Shaping a nanobody against the endoribonuclease YoeB

The surface of bacterial endoribonuclease YoeB covered by this nanobody comprised several strands, part of a helix and neighbouring loops. It mixed aromatic and aliphatic side chains with polar ones, including a glutamate in one loop.

The target sequence was: MNKIFSDVAWQHYLYWQSEDKKILKKVNELLRDIDRNGNEGLGKPEPLKNELSGYWSRRITDVHRLIYSIDNDNIYIASCRGHY

The starting nanobody sequence was: EVQLVESGGGLVQPGGSLTLSCAASGSISFILTQAWYRQAPGKKRELVAGIRFFGSPIYADSVKGRFTISRDNAKNSVYLQMNSLRAEDTAVYYCAVVTVTLNIERHWGQGTLVTVSS

Here is the predicted structure of the unmutated complex.
């Protein structure tokens, strides 16, 4: 699947690349798992609610979440730092 | 330091139309979603319509086909076009914006009253 980052998610990704490569490896692991398994699998996938409906969350760490949605062709990455 | 300014509420006859506007200002980083909620007297605040950074707009079943949400990203603004208004649409309408900084935060406007008189 194509990986489409929001501007802020790309800034988060680059932040991890420079500041904590273990977290970056976890983000990459989650993205590969989404590609294989959709909204099931690693990181305790949870659907978000209300106006965030259609987005999902996966745990990167206790305090950081990957916020994303998918369609047939793409993974849309809204955020990969901080939590809701 | 995000401020939301709502406008466009008022008194309208059944079958009429209104357009609600919400402009976000202040320290705006990234807007994940923009939405309209409403709350009638004695009822819970409910989601009316939402527009997500990724994905199609979403609507409450009670407003589908009558209301349309839209946005202007250059102005950090969201609009709600309300057509074929009914008495049950009478409520205070609230703008909500979810931002992403270090955390994901929902911000609320002060509300704008829509009254559909029978």
């Amino acid at each position: 699947m194509n990986k489409i980052f929001s501007d802020v998610a790309w800034q988060h990704y680059l932040y991890w690349q420079s500041e904590d490569k273990k977290i970056l490896k976890k983000v990459n692991e989650l993205l590969r798992d989404i590609d294989r398994n959709g909204n099931e699998g690693l990181g305790k996938p949870e659907p978000l609610k209300n106006e965030l409906s259609g987005y999902w969350s996966r745990r990167i760490t206790d305090v950081h979440r990957l916020i994303y949605s998918i369609d047939n062709d793409n993974i849309y990455i809204a955020s990969c730092r901080g939590h809701y | 330091e995000v401020q939301l300014v709502e406008s466009g509420g008022g008194l309208v006859q059944p079958g009429g139309s209104l357009t609600l506007s919400c402009a976000a200002s202040g320290s705006i980083s990234f807007i994940l979603t923009q939405a309209w909620y409403r709350q009638a007297p004695g009822k819970k605040r409910e989601l009316v319509a939402g527009i997500r950074f990724f994905g199609s707009p979403i609507y409450a079943d009670s407003v589908k086909g009558r209301f349309t949400i839209s946005r202007d990203n250059a102005k950090n603004s969201v609009y709600l076009q309300m057509n074929s208004l009914r008495a049950e649409d009478t409520a205070v309408y609230y703008c909500a914006v979810v931002t992403v900084t270090l955390n994901i935060e929902r911000h609320w406007g002060q509300g704008t009253l829509v009254t559909v008189s029978s």

All structures and effects described here came from computation, and none was measured in an experiment. Each design was made from the parent, the best sequence up to that point, and compared with it. Residues were numbered sequentially along each chain, not by an antibody scheme.

The first design carried R52K+N103D. In CDR2, Arg52 lay against target Tyr55 and hydrogen-bonded to the backbone of target Ser53, while Asn103 in CDR3 grazed target Gly82 and His83. There was reason to expect that binding would be neither stronger nor weaker, and the parent stayed. Both new residues kept the old contacts, suggesting that lysine could do arginine's job here.

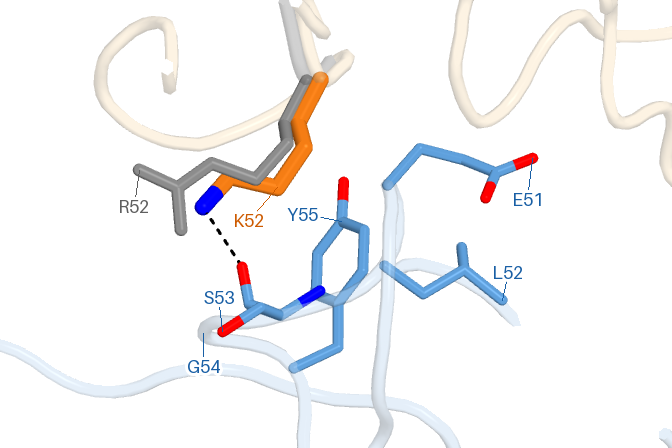
R52K is shown with the old side chain in gray, the new one in orange and target residues Glu51 to Tyr55 in blue. Dashes in these pictures mark polar contacts in a single prediction; a bond that most other predictions lack is treated as absent in the text.

In F53I+L102V+N103D+I104P, CDR2 gave up Phe53, which touched target Ser6 and bonded through its backbone to target Tyr55. In CDR3, Leu102 and Asn103 brushed the loop around target His83, while Ile104 met target Ile67 and Tyr84 and shared a backbone hydrogen bond with His83. Incorporating these swaps was predicted to reduce affinity. Both hydrogen bonds disappeared. Proline has no backbone NH to donate, which may explain part of the decline.

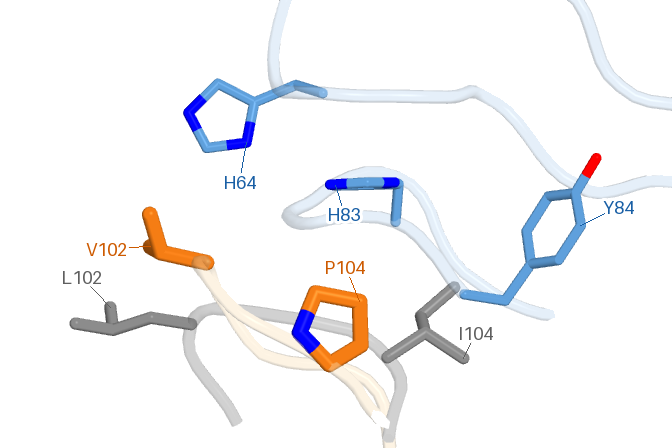
I104P and L102V are shown near target His64, His83 and Tyr84, with the old binder laid onto the new pose.

L32I+L102H changed Leu32 in CDR1, which rested on target Leu52 and Tyr55, and the lightly engaged Leu102. Checked in silico, it looked like a downgrade. His102 made only glancing contact, and Ile32 lost target Tyr55. Branching closer to the backbone may have suited that spot less well, although the swaps were not separated.

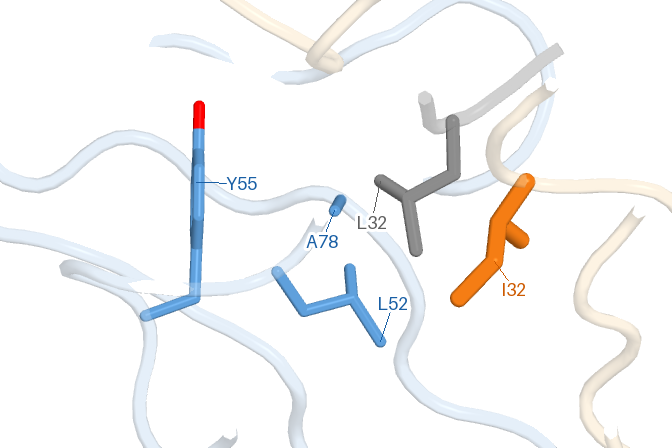
L32I is shown beside target Leu52, Tyr55 and Ala78.

R52K+T101D again replaced the arginine bonded to target Ser53, now along with CDR3 Thr101, which skimmed target His12. If tested, this design was expected to come out ahead of the parent, and both swaps were carried forward. Lys52 kept the bond and added contact with target Leu52 and Ser53, and binder Arg106 gained a hydrogen bond to target Tyr84. Comparison with the first design hinted that Asp101 mattered, but it still only skimmed the histidine, so the cause remained unclear.

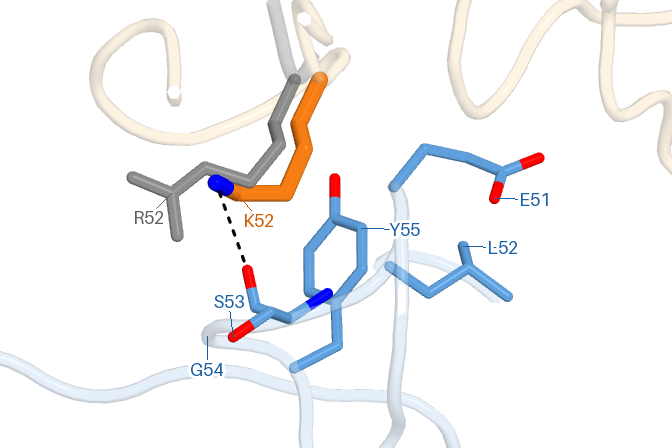
R52K is shown against target Glu51, Leu52, Ser53, Gly54 and Tyr55.

Next came F30L+F53W+P57T+V100I. Phe30 in CDR1 touched target Ser6 and Val8, Phe53 met target Ser6 and Tyr55, and Val100 in CDR3 met target Val8; Pro57 in CDR2 had no lasting contact. As a result of these swaps, predicted affinity was gained, and all four entered the parent. Leu30 added target Ala78, Trp53 spread across target Ser6, Tyr55 and Tyr76, and Ile100 moved to target Ser79, while Thr57 stayed clear. Fuller coverage of the strands, including an indole against the tyrosines, was a plausible reason, but no single swap could be credited.

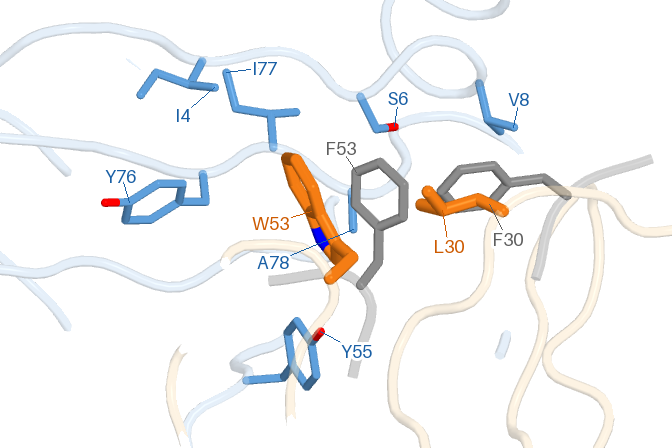
F53W and F30L are shown among target residues including Ser6, Val8, Tyr55, Tyr76 and Ala78.

L32V+W53Y altered two neighbours of target Tyr55. Leu32 touched it and now also bonded to it through the backbone, and Trp53 covered it along with target Ser6 and Tyr76. There was reason to expect much weaker binding. Val32 made only faint contacts, and Tyr53 left both target tyrosines, though it bonded to the backbone of target Asp7. The smaller side chains probably left this patch underfilled.

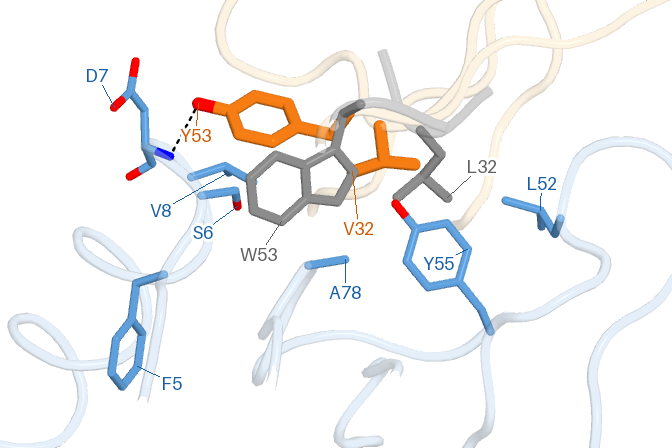
W53Y and L32V are shown near target Ser6, Asp7, Leu52 and Tyr55.

T33Y+K52G+W53V+F54M replaced CDR1 Thr33, which sat against target Glu51, and three CDR2 residues gathered around target Tyr55. Incorporating them was predicted to reduce affinity sharply. The complex could not be modelled reliably, so no new contacts could be assigned. Crowding the glutamate while stripping CDR2 of its rings was one possible explanation.

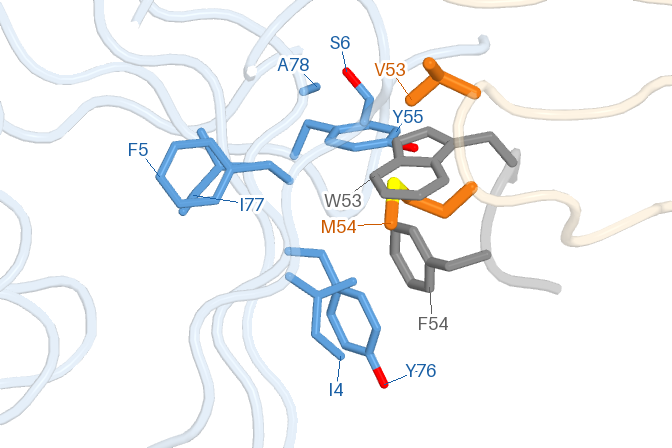
W53V and F54M are shown with target residues including Ser6, Tyr55 and Tyr76.

L32R+L102R exchanged two leucines. Leu32 lay on target Leu52 and Tyr55, and Leu102 by now leaned on target Arg81 and paired its backbone with that of target His83. In silico, this looked like a severe downgrade. The nanobody shifted, leaving Arg32 grazing target Val8 and Arg102 close to target Arg81. Lost hydrophobic contact and repulsion between positive charges probably both contributed.

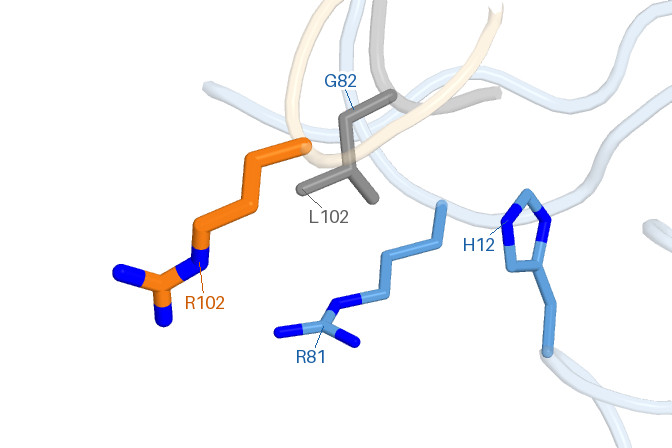
L102R is shown near target His12, Arg81 and Gly82.

Q34M+I58L changed Gln34 in CDR1, which had no lasting target contact, and Ile58 in CDR2, which touched target Glu51. If tested, it was expected to outperform the parent, and it became the new one. Met34 also stayed off the target, and Leu58 only brushed target Asn50, Glu51 and Ser53. The contacts did not explain the gain.

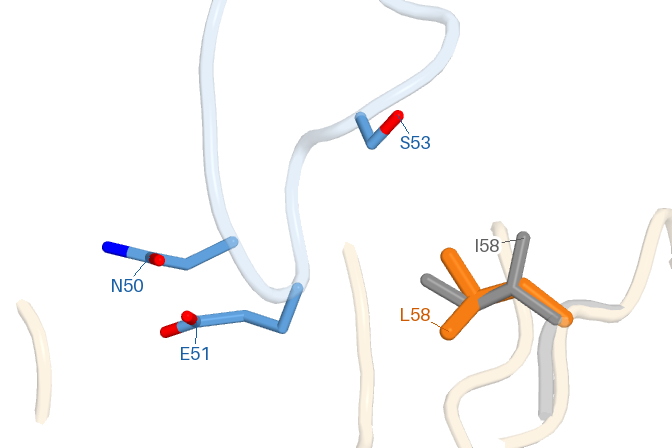
I58L is shown beside target Asn50, Glu51 and Ser53.

K52N+F54R+L58Y+D101S followed. Lys52 bonded to target Ser53, Phe54 lay on target Tyr55, Ser69 and Tyr76, Leu58 skirted target Glu51, and Asp101 now hydrogen-bonded to target His12. As a result of the swaps, much predicted affinity was lost. Both bonds vanished, Tyr58 had no stable partner, and Arg54 kept only target Tyr76. Shorter polar side chains and a charge in place of a ring probably shared the blame.

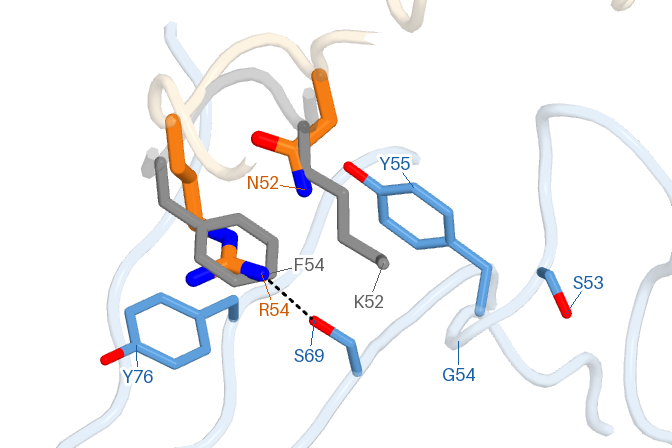
F54R and K52N are shown with target Ser53, Gly54, Tyr55, Ser69 and Tyr76.

F54I+R106H replaced the same ring on target Tyr55 and Tyr76, together with CDR3 Arg106, which formed a salt bridge with target Glu51. There was reason to expect weaker binding. Ile54 reached only target Tyr76, and His106 offered the glutamate a hydrogen bond instead. A mostly neutral histidine was probably a poorer partner for the carboxylate, and isoleucine a poorer cover for the tyrosines.

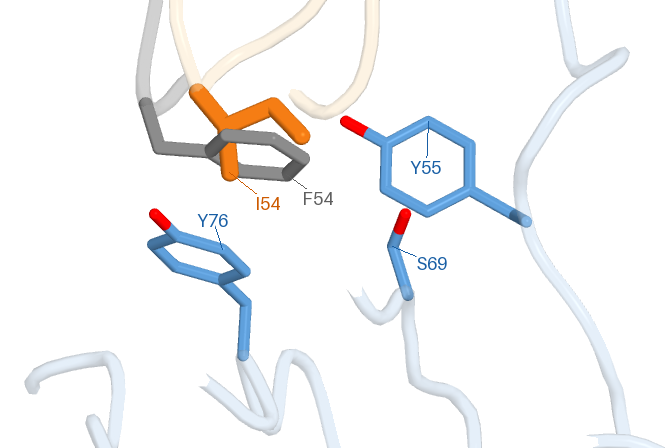
F54I is shown beside target Tyr55, Ser69 and Tyr76.

K52L+W53F changed the lysine bonded to target Ser53 and the tryptophan spanning target Ser6, Tyr55 and Tyr76. Incorporating the pair was predicted to reduce affinity. The new leucine still touched target Gly54 and Tyr55 but had no side-chain donor, and Phe53 made only a backbone hydrogen bond to that tyrosine. Either the missing Ser53 bond or the smaller ring could have been responsible.

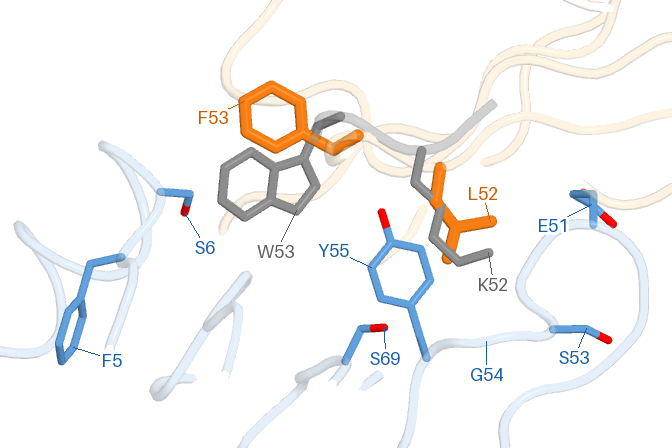
W53F and K52L are shown near target Ser6, Ser53, Gly54 and Tyr55.

T33H+I100W replaced Thr33, beside target Glu51, and Ile100, now resting on target Ile67 and Ser79. Checked in silico, it looked like a large downgrade. His33 bonded to the glutamate's backbone, and Trp100 bonded to target Ser79 and reached target Gly82, His83 and Tyr84. However, binder Ala35 and framework Tyr37 lost their hold on the glutamate, including the tyrosine's hydrogen bond. The bulkier residues appeared to displace better contacts than they made.

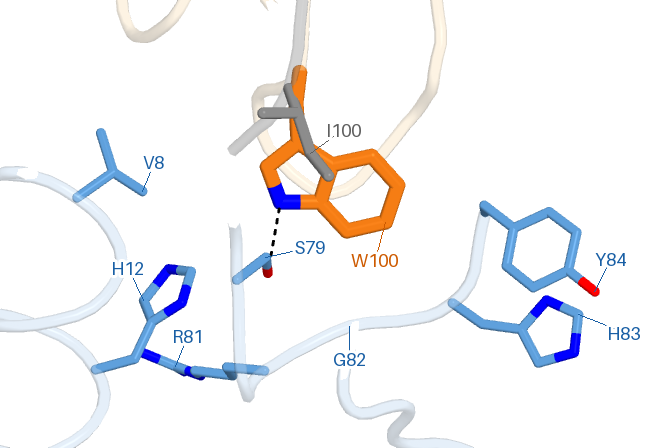
I100W is shown among target residues including Ser79, Gly82, His83 and Tyr84.

K52A+T57P exchanged the lysine that engaged target Ser53, Gly54 and Tyr55, and restored proline at a position without stable target contact. If tested, it was expected to fall behind the parent. Ala52 kept only target Tyr55, and Pro57 remained clear. The lost hydrogen bond was the likelier cause, although proline might also have affected the loop.

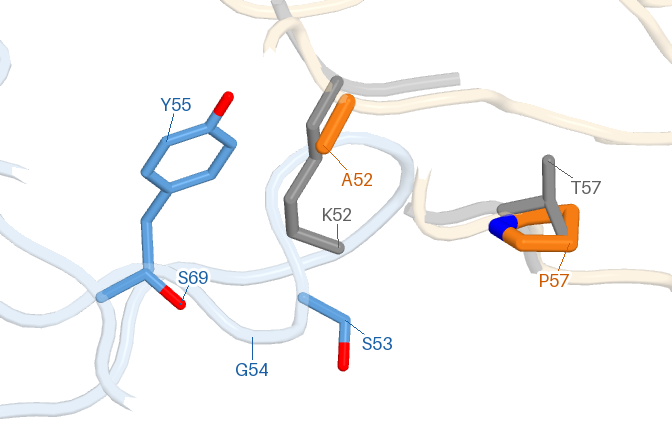
K52A and T57P are shown with target Ser53, Gly54, Tyr55 and Ser69.

L30T+I104Y changed Leu30, on target Ser6, Val8 and Ala78, and Ile104, on target Leu52 and Tyr84. As a result, predicted affinity was lost. Tyr104 added target Ile67, but binder Ile100 lost that same partner, and Thr30 kept only target Val8. Threonine was perhaps too short and polar for its patch, and the tyrosine may have crowded CDR3.

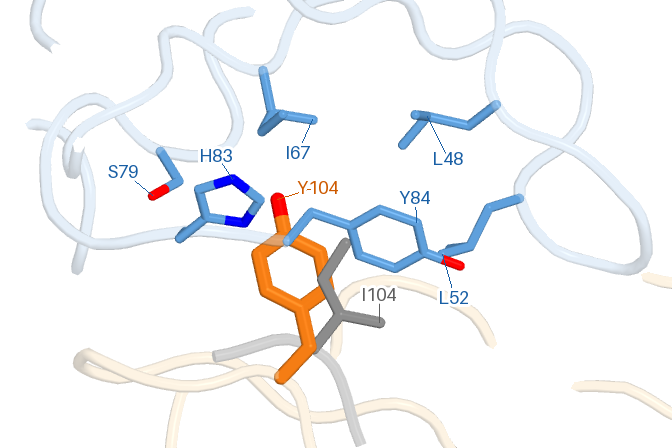
I104Y is shown among target residues including Leu52, Ile67 and Tyr84.

T33W+K52G replaced the threonine against target Glu51 and the lysine bonded to target Ser53. There was reason to expect far weaker binding. Trp33 still touched the glutamate, but the nanobody moved, Gly52 made no stable contact, and binder Ala35 again lost the glutamate. Excess bulk at one position and a missing anchor at the other were the likely causes.

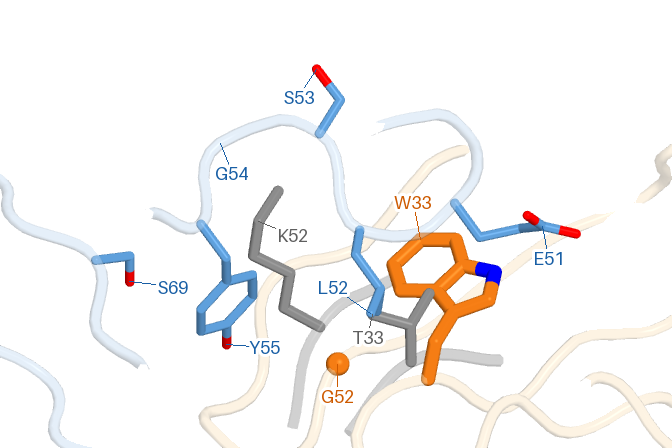
T33W and K52G are shown with target Glu51 to Tyr55 and Ser69.

The best design overall was therefore the one that accumulated R52K+T101D, F30L+F53W+P57T+V100I and Q34M+I58L. It was predicted to bind far better than the starting nanobody, and its interface was modelled with confidence.

Its sequence was: EVQLVESGGGLVQPGGSLTLSCAASGSISLILTMAWYRQAPGKKRELVAGIKWFGSTLYADSVKGRFTISRDNAKNSVYLQMNSLRAEDTAVYYCAVVTIDLNIERHWGQGTLVTVSS

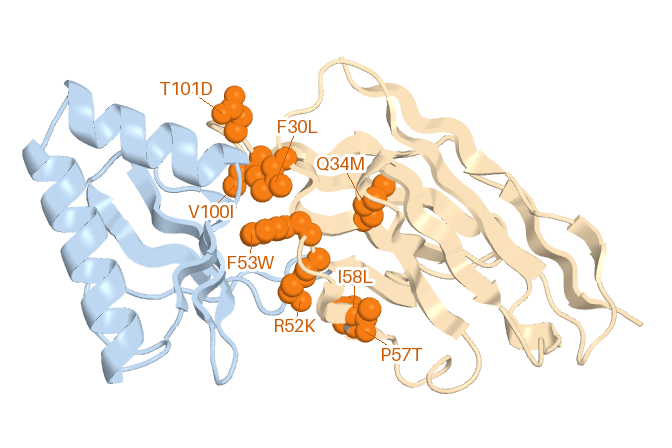
The whole final complex is shown with the target in pale blue, the binder in pale orange and the side chains that differ from the start as orange spheres.

The predictions favored a binder that engaged three patches. Around target Tyr55 and Tyr76, they favored leucine at binder position 32, the large rings of Trp53 and Phe54, and a long donor, lysine or arginine, at position 52 to reach the backbone of target Ser53. Around target Glu51, they favored small residues at binder positions 33 and 35, hydrophobic support from Leu47 and Val98, a hydrogen bond from Tyr37 and a salt bridge from Arg106. Across the strands and the loop bearing target His83, they favored aliphatic side chains at binder positions 30, 100, 102 and 104, with Asp101 facing target His12.

They disfavored bulky rings at binder position 33, smaller or charged replacements against the target tyrosines, loss of the donor at 52, proline at 104 and positive charge beside target Arg81. Because every design combined swaps, these preferences were inferred from groups of changes and their modelled contacts.